# Nanobody substitutions at the surface of a DUF1828 domain

The nanobody covers a patch where a helix runs beside an exposed strand, on a DUF1828 domain-containing protein from the Bacteroidota/Chlorobiota group. Charged and polar side chains line the helix, and hydrophobic ones lie between it and the strand.

Target sequence: MKSKASWVELYRNKKGVIYQCENTHKFIVEFGGTTTFFTFQQFKDFGRVIAQINLNVMLERIERAFDVEIIYLPQNDQIYQLEVCEVYYLKDLLAGAKAFLELNSLLHELAISAFETENCSIA

Starting nanobody: QVQLVESGGGLVQPGGSLRLSCAASGSISSPNIMGWYRQAPGEQRESVASMANDGDADYADSVKGRFTISRDNAKNTVALQMNSLKPEDTAVYYCHALLYRRRSLTDYWGQGTQVTVSS

Here is the predicted structure of the unmutated complex.
């Protein structure tokens, strides 16, 4: 088991947590008692696909009593079996981590720009 | 079974342009994501550009402003317009499709097309 000391938490909700490993830069999704590792591109693609799952279609199927969303990730050796509320939380988890990364990137760019402008004024 | 067929590679001088095309065939609904990866000798395959079926596009930093991805969902085709080419763009370019179908999220790859940027 890899030590979590190098894992930076990006976002957490009731059903899971997402980290990024500082050493490998891989993304770690802990959700519903499972752990899945993604490269950065796999993580972005997974988020884009999960975001497109239509919860209204799932809700229409719930009356069949067997409706879980099965998501097999052969490249990541993972299978998710998710009820509609779990799909909702997985969508939230991935969106929250994406928003966190985008905000941190923006804050970093603003801090660098402010520092560079300040230095140019002094020089 | 999904098959991806690339075209449009070749040799070009620095500053030139190429347009890559890729068609997905087989019994397939529109792929969730289509895009392009590249691999130079001795290097790992890297993402160049991708586009979701809703039109959301993503680009590697090294190609932003020079490359433009487009796709036609009805024809299951994706194209990459590559302008202002540099020698460091030399690589085999692979078409990529990501499908969420039959409860599986599966990657499909083309055989690759060589792009060479040289004087």
């Amino acid at each position: 088991m890899k030590s979590k000391a190098s894992w930076v938490e990006l976002y957490r909700n009731k059903k899971g947590v997402i980290y990024q490993c500082e050493n490998t830069h891989k993304f770690i999704v802990e959700f519903g008692g499972t752990t899945t590792f993604f490269t950065f591109q796999q993580f972005k693609d997974f988020g884009r696909v999960i975001a497109q799952i239509n919860l209204n279609v799932m809700l229409e199927r719930i009356e069949r009593a067997f409706d879980v969303e099965i998501i097999y990730l052969p490249q990541n050796d993972q299978i998710y079996q998710l009820e509609v509320c779990e799909v909702y939380y997985l969508k939230d988890l991935l969106a929250g981590a994406k928003a966190f990364l985008e905000l941190n990137s923006l804050l970093h760019e603003l801090a660098i720009s402010a520092f560079e402008t300040e230095n140019c004024s002094i020089a | 079974q999904v098959q991806l067929v690339e075209s449009g590679g070749g040799l070009v001088q620095p500053g030139g342009s190429l347009r890559l095309s890729c068609a997905a065939s087989g019994s397939i609904s529109s792929p969730n994501i289509m895009g392009w990866y590249r691999q130079a000798p001795g290097e790992q395959r890297e993402s160049v550009a991708s586009m979701a079926n809703d039109g959301d596009a993503d680009y590697a930093d090294s190609v932003k402003g020079r490359f433009t991805i487009s796709r036609d969902n009805a024809k299951n085709t994706v194209a990459l317009q590559m302008n202002s080419l540099k020698p460091e763009d030399t690589a085999v370019y692979y078409c990529h499709a990501l499908l969420y179908r039959r409860r599986s999220l599966t990657d499909y790859w083309g055989q690759g097309t060589q792009v060479t940027v040289s004087s």

All structures here are computed, so every effect on binding is a prediction rather than a measurement. Residues are numbered sequentially along each chain, not by an antibody scheme. Substitutions are always in the nanobody, and each mutant is built from and compared with the current lead, initially the starting design.

## S29F + R103G

S29 in CDR1 has no consistent contact with the target. R103 in CDR3 rests against target I70, lies near the similarly charged R61, and shares a backbone hydrogen bond with Y72.

The predicted effect is neutral, and the lead is unchanged. F29 finds no partner either, while G103 keeps only the backbone bond. Losing the packing may offset relief from repulsion, though the pair cannot separate the substitutions.

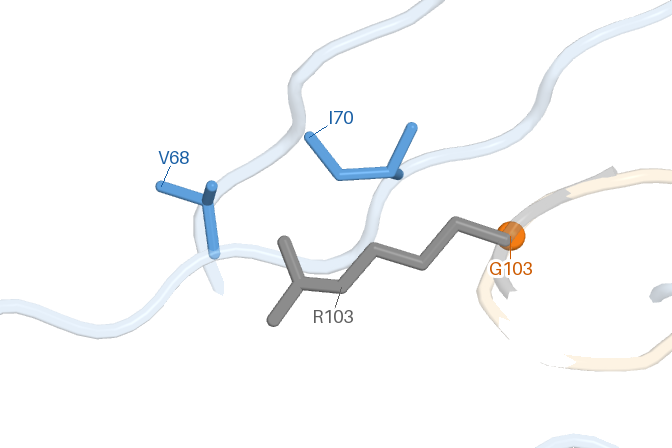
R103G near target V68 and I70, with the old side chain gray, the new one orange and target residues blue. The close-ups each come from a single predicted structure, whose polar contacts are dashed; the text counts only contacts that most of the models share.

## S50R

S50 in CDR2 forms a hydrogen bond with R48 on the target helix.

The predicted effect is strongly negative, and the model no longer places the nanobody with confidence. There are no reliable contacts to inspect, but a long, positive side chain probably crowds this site and repels R48.

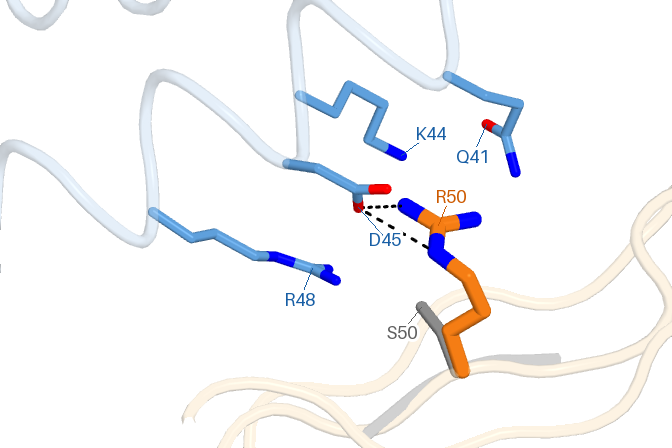
S50R with target Q41, K44, D45 and R48.

## D54E

D54 in CDR2 just grazes target Q52. Glutamate keeps its charge and adds a methylene group.

This mutant has a negative predicted effect. E54 makes no lasting contact with the target. The shorter side chain may suit the loop better, but so faint an original contact explains little.

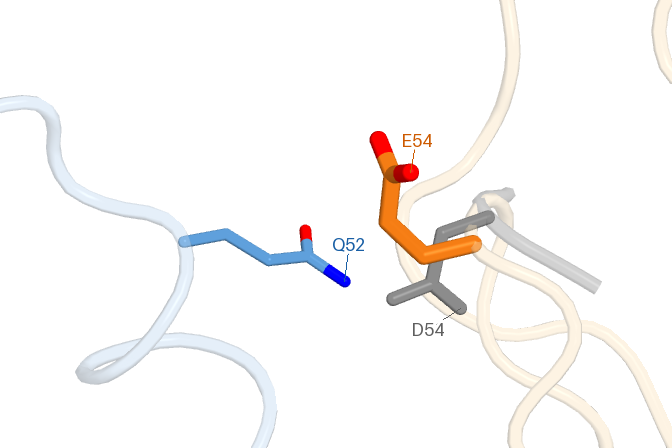
D54E with target Q52.

## L98I + S104Y

Both positions are in CDR3, where L98 lies against target D45 and S104 against Y72.

Together they give a negative predicted effect. I98 and Y104 keep the same partners, but nanobody N32 leaves target V49, and Y100 loses its hydrogen bond to the target's I70 backbone. Either the altered branching or the added ring could be shifting the loops.

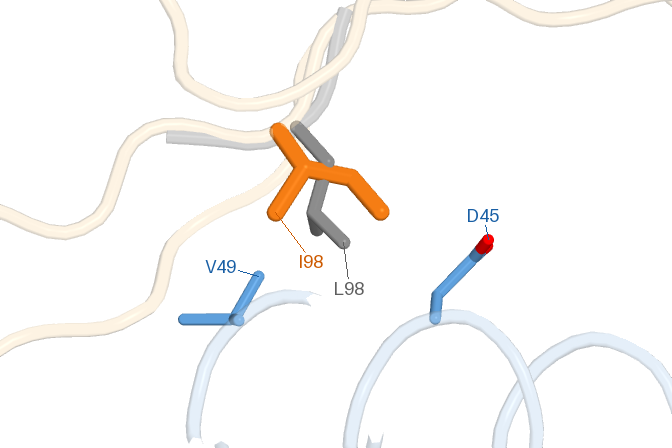
L98I with target D45 and V49.

## R103G

Here glycine is the only change, removing the CDR3 arginine that contacts target I70 near R61, at a position whose backbone pairs with Y72.

The predicted effect is again neutral, so the lead keeps R103. G103 only brushes the target strand from E69 to Y72, and nanobody Y100 loses its bond to the I70 backbone. A looser hold on the strand may cancel the benefit of removing the charge.

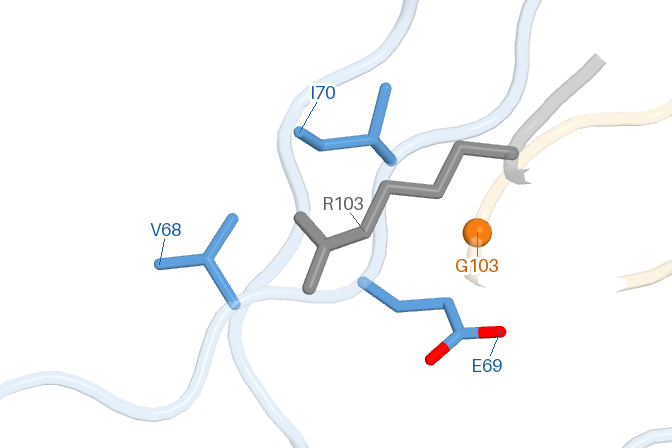
R103G with target V68, E69 and I70.

## I33N

I33 in CDR1 sits against D45 and R48 of the target helix.

With asparagine, the predicted effect is strongly negative and no dependable binding arrangement emerges. Although its target neighbors are charged, isoleucine probably covers the nonpolar parts of their side chains, a job that a polar amide does poorly.

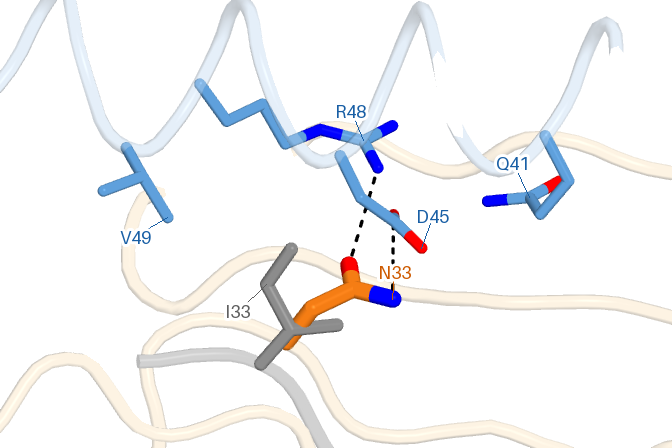
I33N with target Q41, D45, R48 and V49.

## S50D

Aspartate puts a negative charge where the CDR2 serine hydrogen-bonds to target R48.

The predicted effect is negative. D50 does form a salt bridge with R48 and a hydrogen bond with Q41, but it also approaches the target's negatively charged D45. Elsewhere, nanobody R103 moves away from target R61. With opposite charges so close on the helix, either charge at position 50 is likely to meet repulsion.

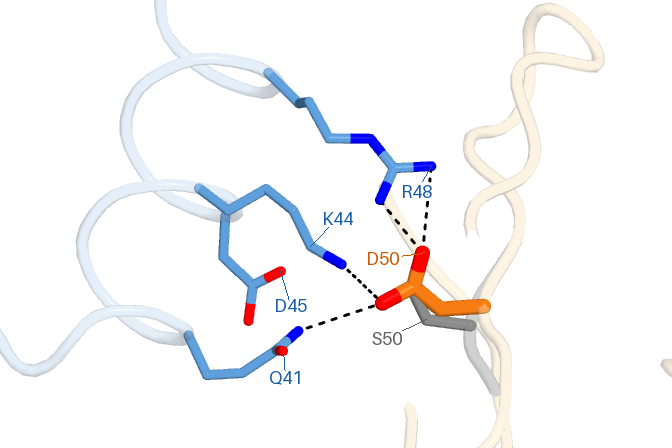
S50D with target Q41, K44, D45 and R48.

## L105F

L105 in CDR3 contacts target V49 and L73, and its backbone hydrogen-bonds with that of Y72.

Here the predicted effect is positive, and the mutant becomes the current lead. F105 keeps those interactions and also reaches target F46 and I71. Nanobody I33 gains contact with V49, although N32 loses its hydrogen bond to Q52. The larger ring appears to fill the hydrophobic space between helix and strand more completely.

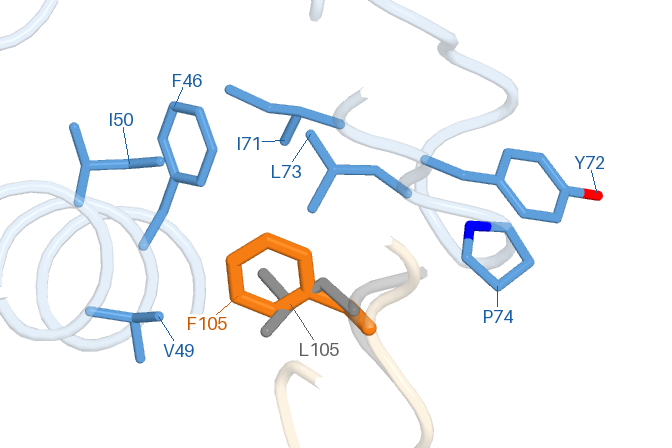
L105F among target F46, V49, I71, Y72 and L73.

## S50T + S104V

In the current lead, S50 in CDR2 hydrogen-bonds to target Q41 and R48, while S104 in CDR3 lies against Y72.

The pair has a positive predicted effect, and both substitutions are carried forward. T50 retains the bond to R48 but not to Q41, and V104 touches P74 as well as Y72. Threonine preserves a small, uncharged hydroxyl side chain, and valine favors strand geometry and adds nonpolar surface. Either or both could account for the gain.

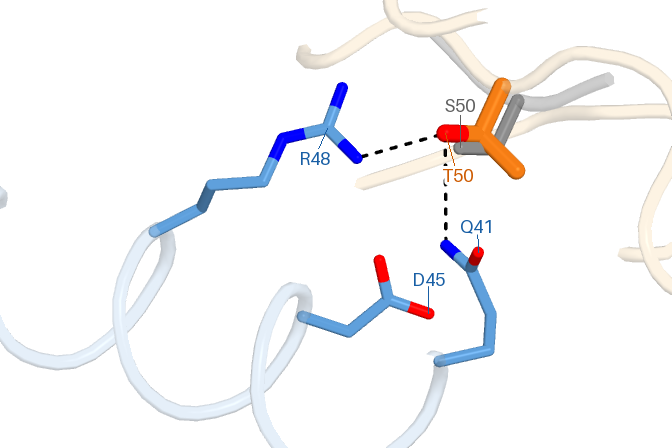
S50T with target Q41, D45 and R48.

## D54W + V104M

D54 in CDR2 now hydrogen-bonds to target Q52, and V104 in CDR3 contacts Y72 and P74.

For this pair the predicted effect is negative. W54 leans against R48 and Q52 without the hydrogen bond, and neighboring nanobody N53 loses its own bond to Q52. M104 keeps valine's partners. Disrupted polar contacts are a plausible cause, but a cost from the more flexible methionine cannot be excluded.

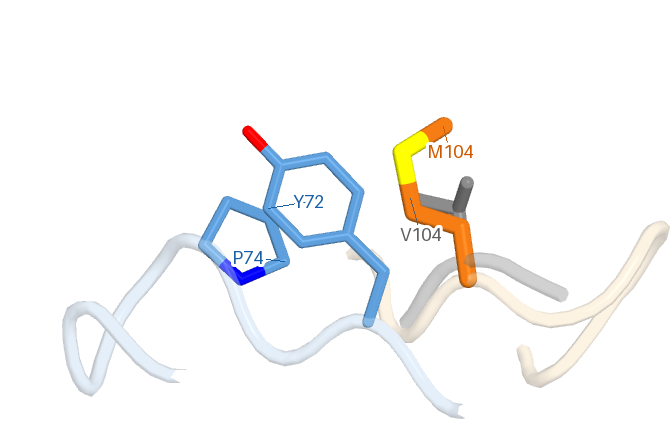
V104M with target Y72 and P74.

## Y100V

Y100 in CDR3 contacts target V49 and I71 and hydrogen-bonds to E69 and the backbone of I70.

The predicted effect of valine is strongly negative. V100 retains only V49. Nanobody N32 and I33 both lose contact with V49, and L98 leaves D45, despite a new salt bridge from R103 to target E69. Tyrosine seems to span helix and strand in a way that also keeps neighboring residues seated.

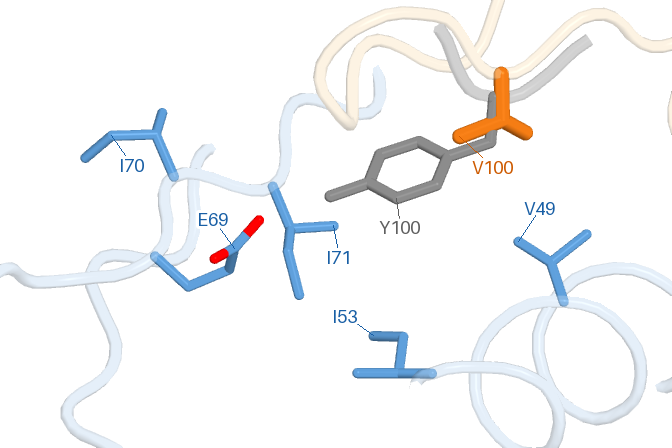
Y100V with target V49, I53, E69, I70 and I71.

## R103G

The substitution now enters a lead carrying T50, V104 and F105. R103 still rests against target I70 near R61, with its backbone bonded to Y72.

In this setting the predicted effect is positive, and the mutant becomes the current lead. G103 keeps the backbone bond, while V104 loses contact with target P74. Since the same change was neutral earlier, relief from R61 may pay off only once neighboring residues hold the strand more firmly. The contacts alone do not establish this.

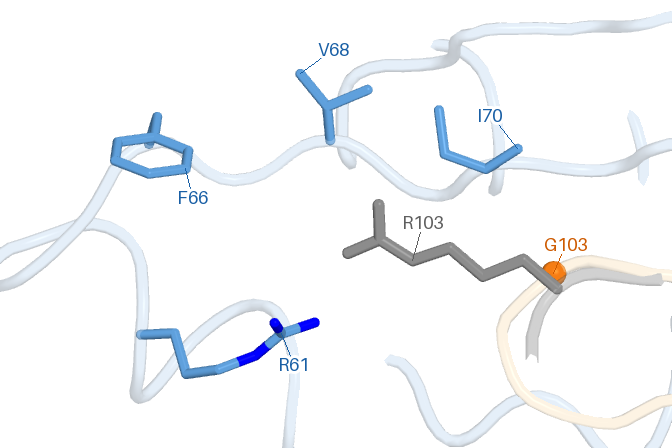
R103G with target R61, F66, V68 and I70.

## R101E + R102G

Neither of these CDR3 arginines makes a persistent contact with the target.

The predicted effect is neutral, and the lead keeps both. E101 and G102 also stay clear of the target, which probably explains why such a large shift in charge matters so little.

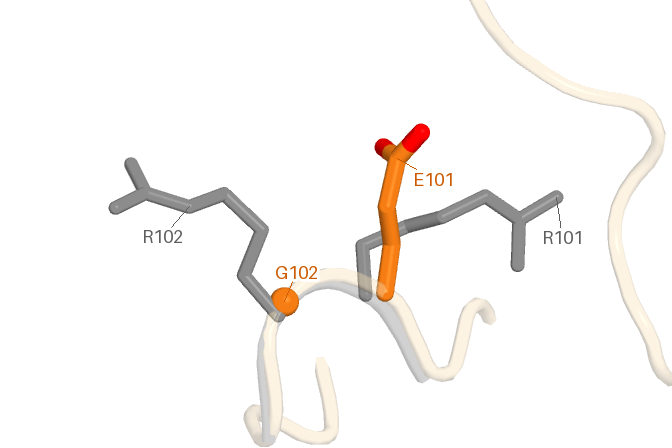
R101E and R102G, with no target residue near enough to be drawn.

## A57T

A57 in CDR2 makes only glancing contact with target R48.

Threonine leaves predicted binding essentially unchanged and is not adopted. T57 likewise skims R48, so its added hydroxyl apparently finds no useful partner on the target.

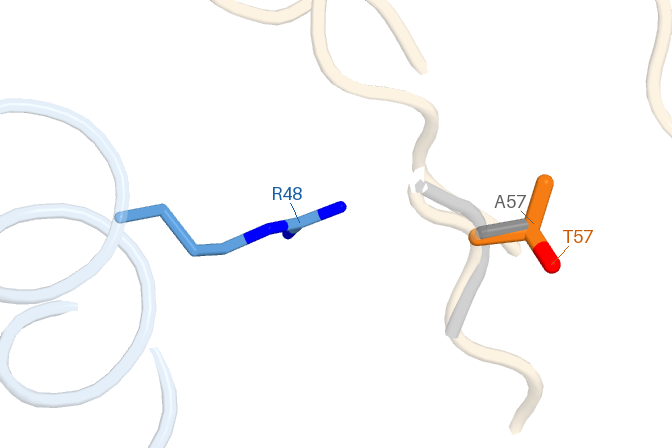
A57T with target R48.

## Y100K

Lysine replaces the CDR3 tyrosine that lies against target V49 and I71 and bonds to E69 and the I70 backbone.

The predicted effect is negative. K100 keeps contact with V49 and forms a salt bridge with E69, but loses I71 and the bond to I70. Its reach and charge may recover part of what valine could not, without replacing the ring's broad packing.

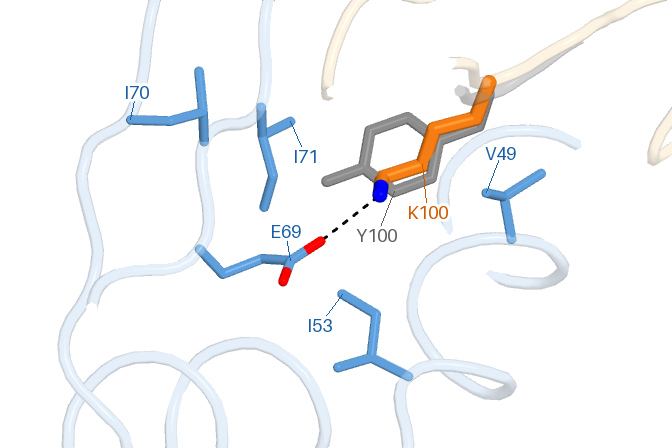
Y100K with target V49, I53, E69, I70 and I71.

## The resulting design

The best design overall carries S50T + R103G + S104V + L105F. Its predicted binding is far better than that of the start, and its interface is modeled with confidence.

Final nanobody: QVQLVESGGGLVQPGGSLRLSCAASGSISSPNIMGWYRQAPGEQRESVATMANDGDADYADSVKGRFTISRDNAKNTVALQMNSLKPEDTAVYYCHALLYRRGVFTDYWGQGTQVTVSS

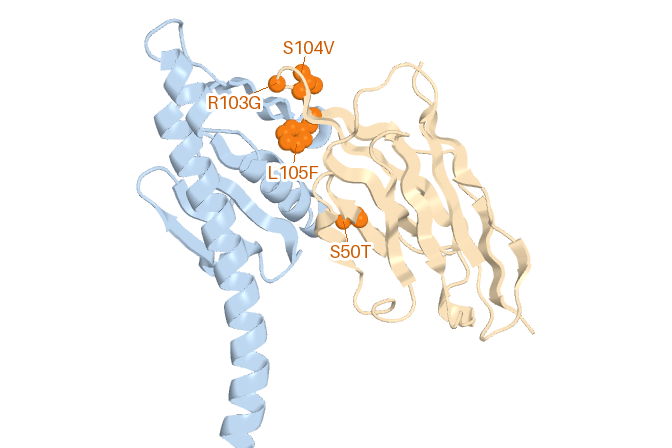
The final complex, with the target pale blue, the nanobody pale orange and side chains that differ from the start as orange spheres.

## What this target wants from a binder

The predictions favor aromatic side chains between the target's helix and strand. Nanobody F105 reaches F46, V49, I71 and L73, while Y100 combines packing with hydrogen bonds to E69 and I70. Backbone bonds from positions 103 and 105 hold target Y72. Glycine at 103 helps only in the lead already carrying T50, V104 and F105, and valine at 104 is supported only together with T50.

Along the helix, the models favor hydrophobic I33 and a small, uncharged hydroxyl side chain at position 50. Nanobody D56 and D58 form salt bridges with target R48 and K44, and N53 and D54 bond to Q52, although N53, D56 and D58 were never varied.

The predictions argue against a charge at 50, asparagine at 33, lengthening D54 and giving up the ring at 100, even for a salt bridge. The changes tried at peripheral positions 29, 57, 101 and 102 offer no evident gain.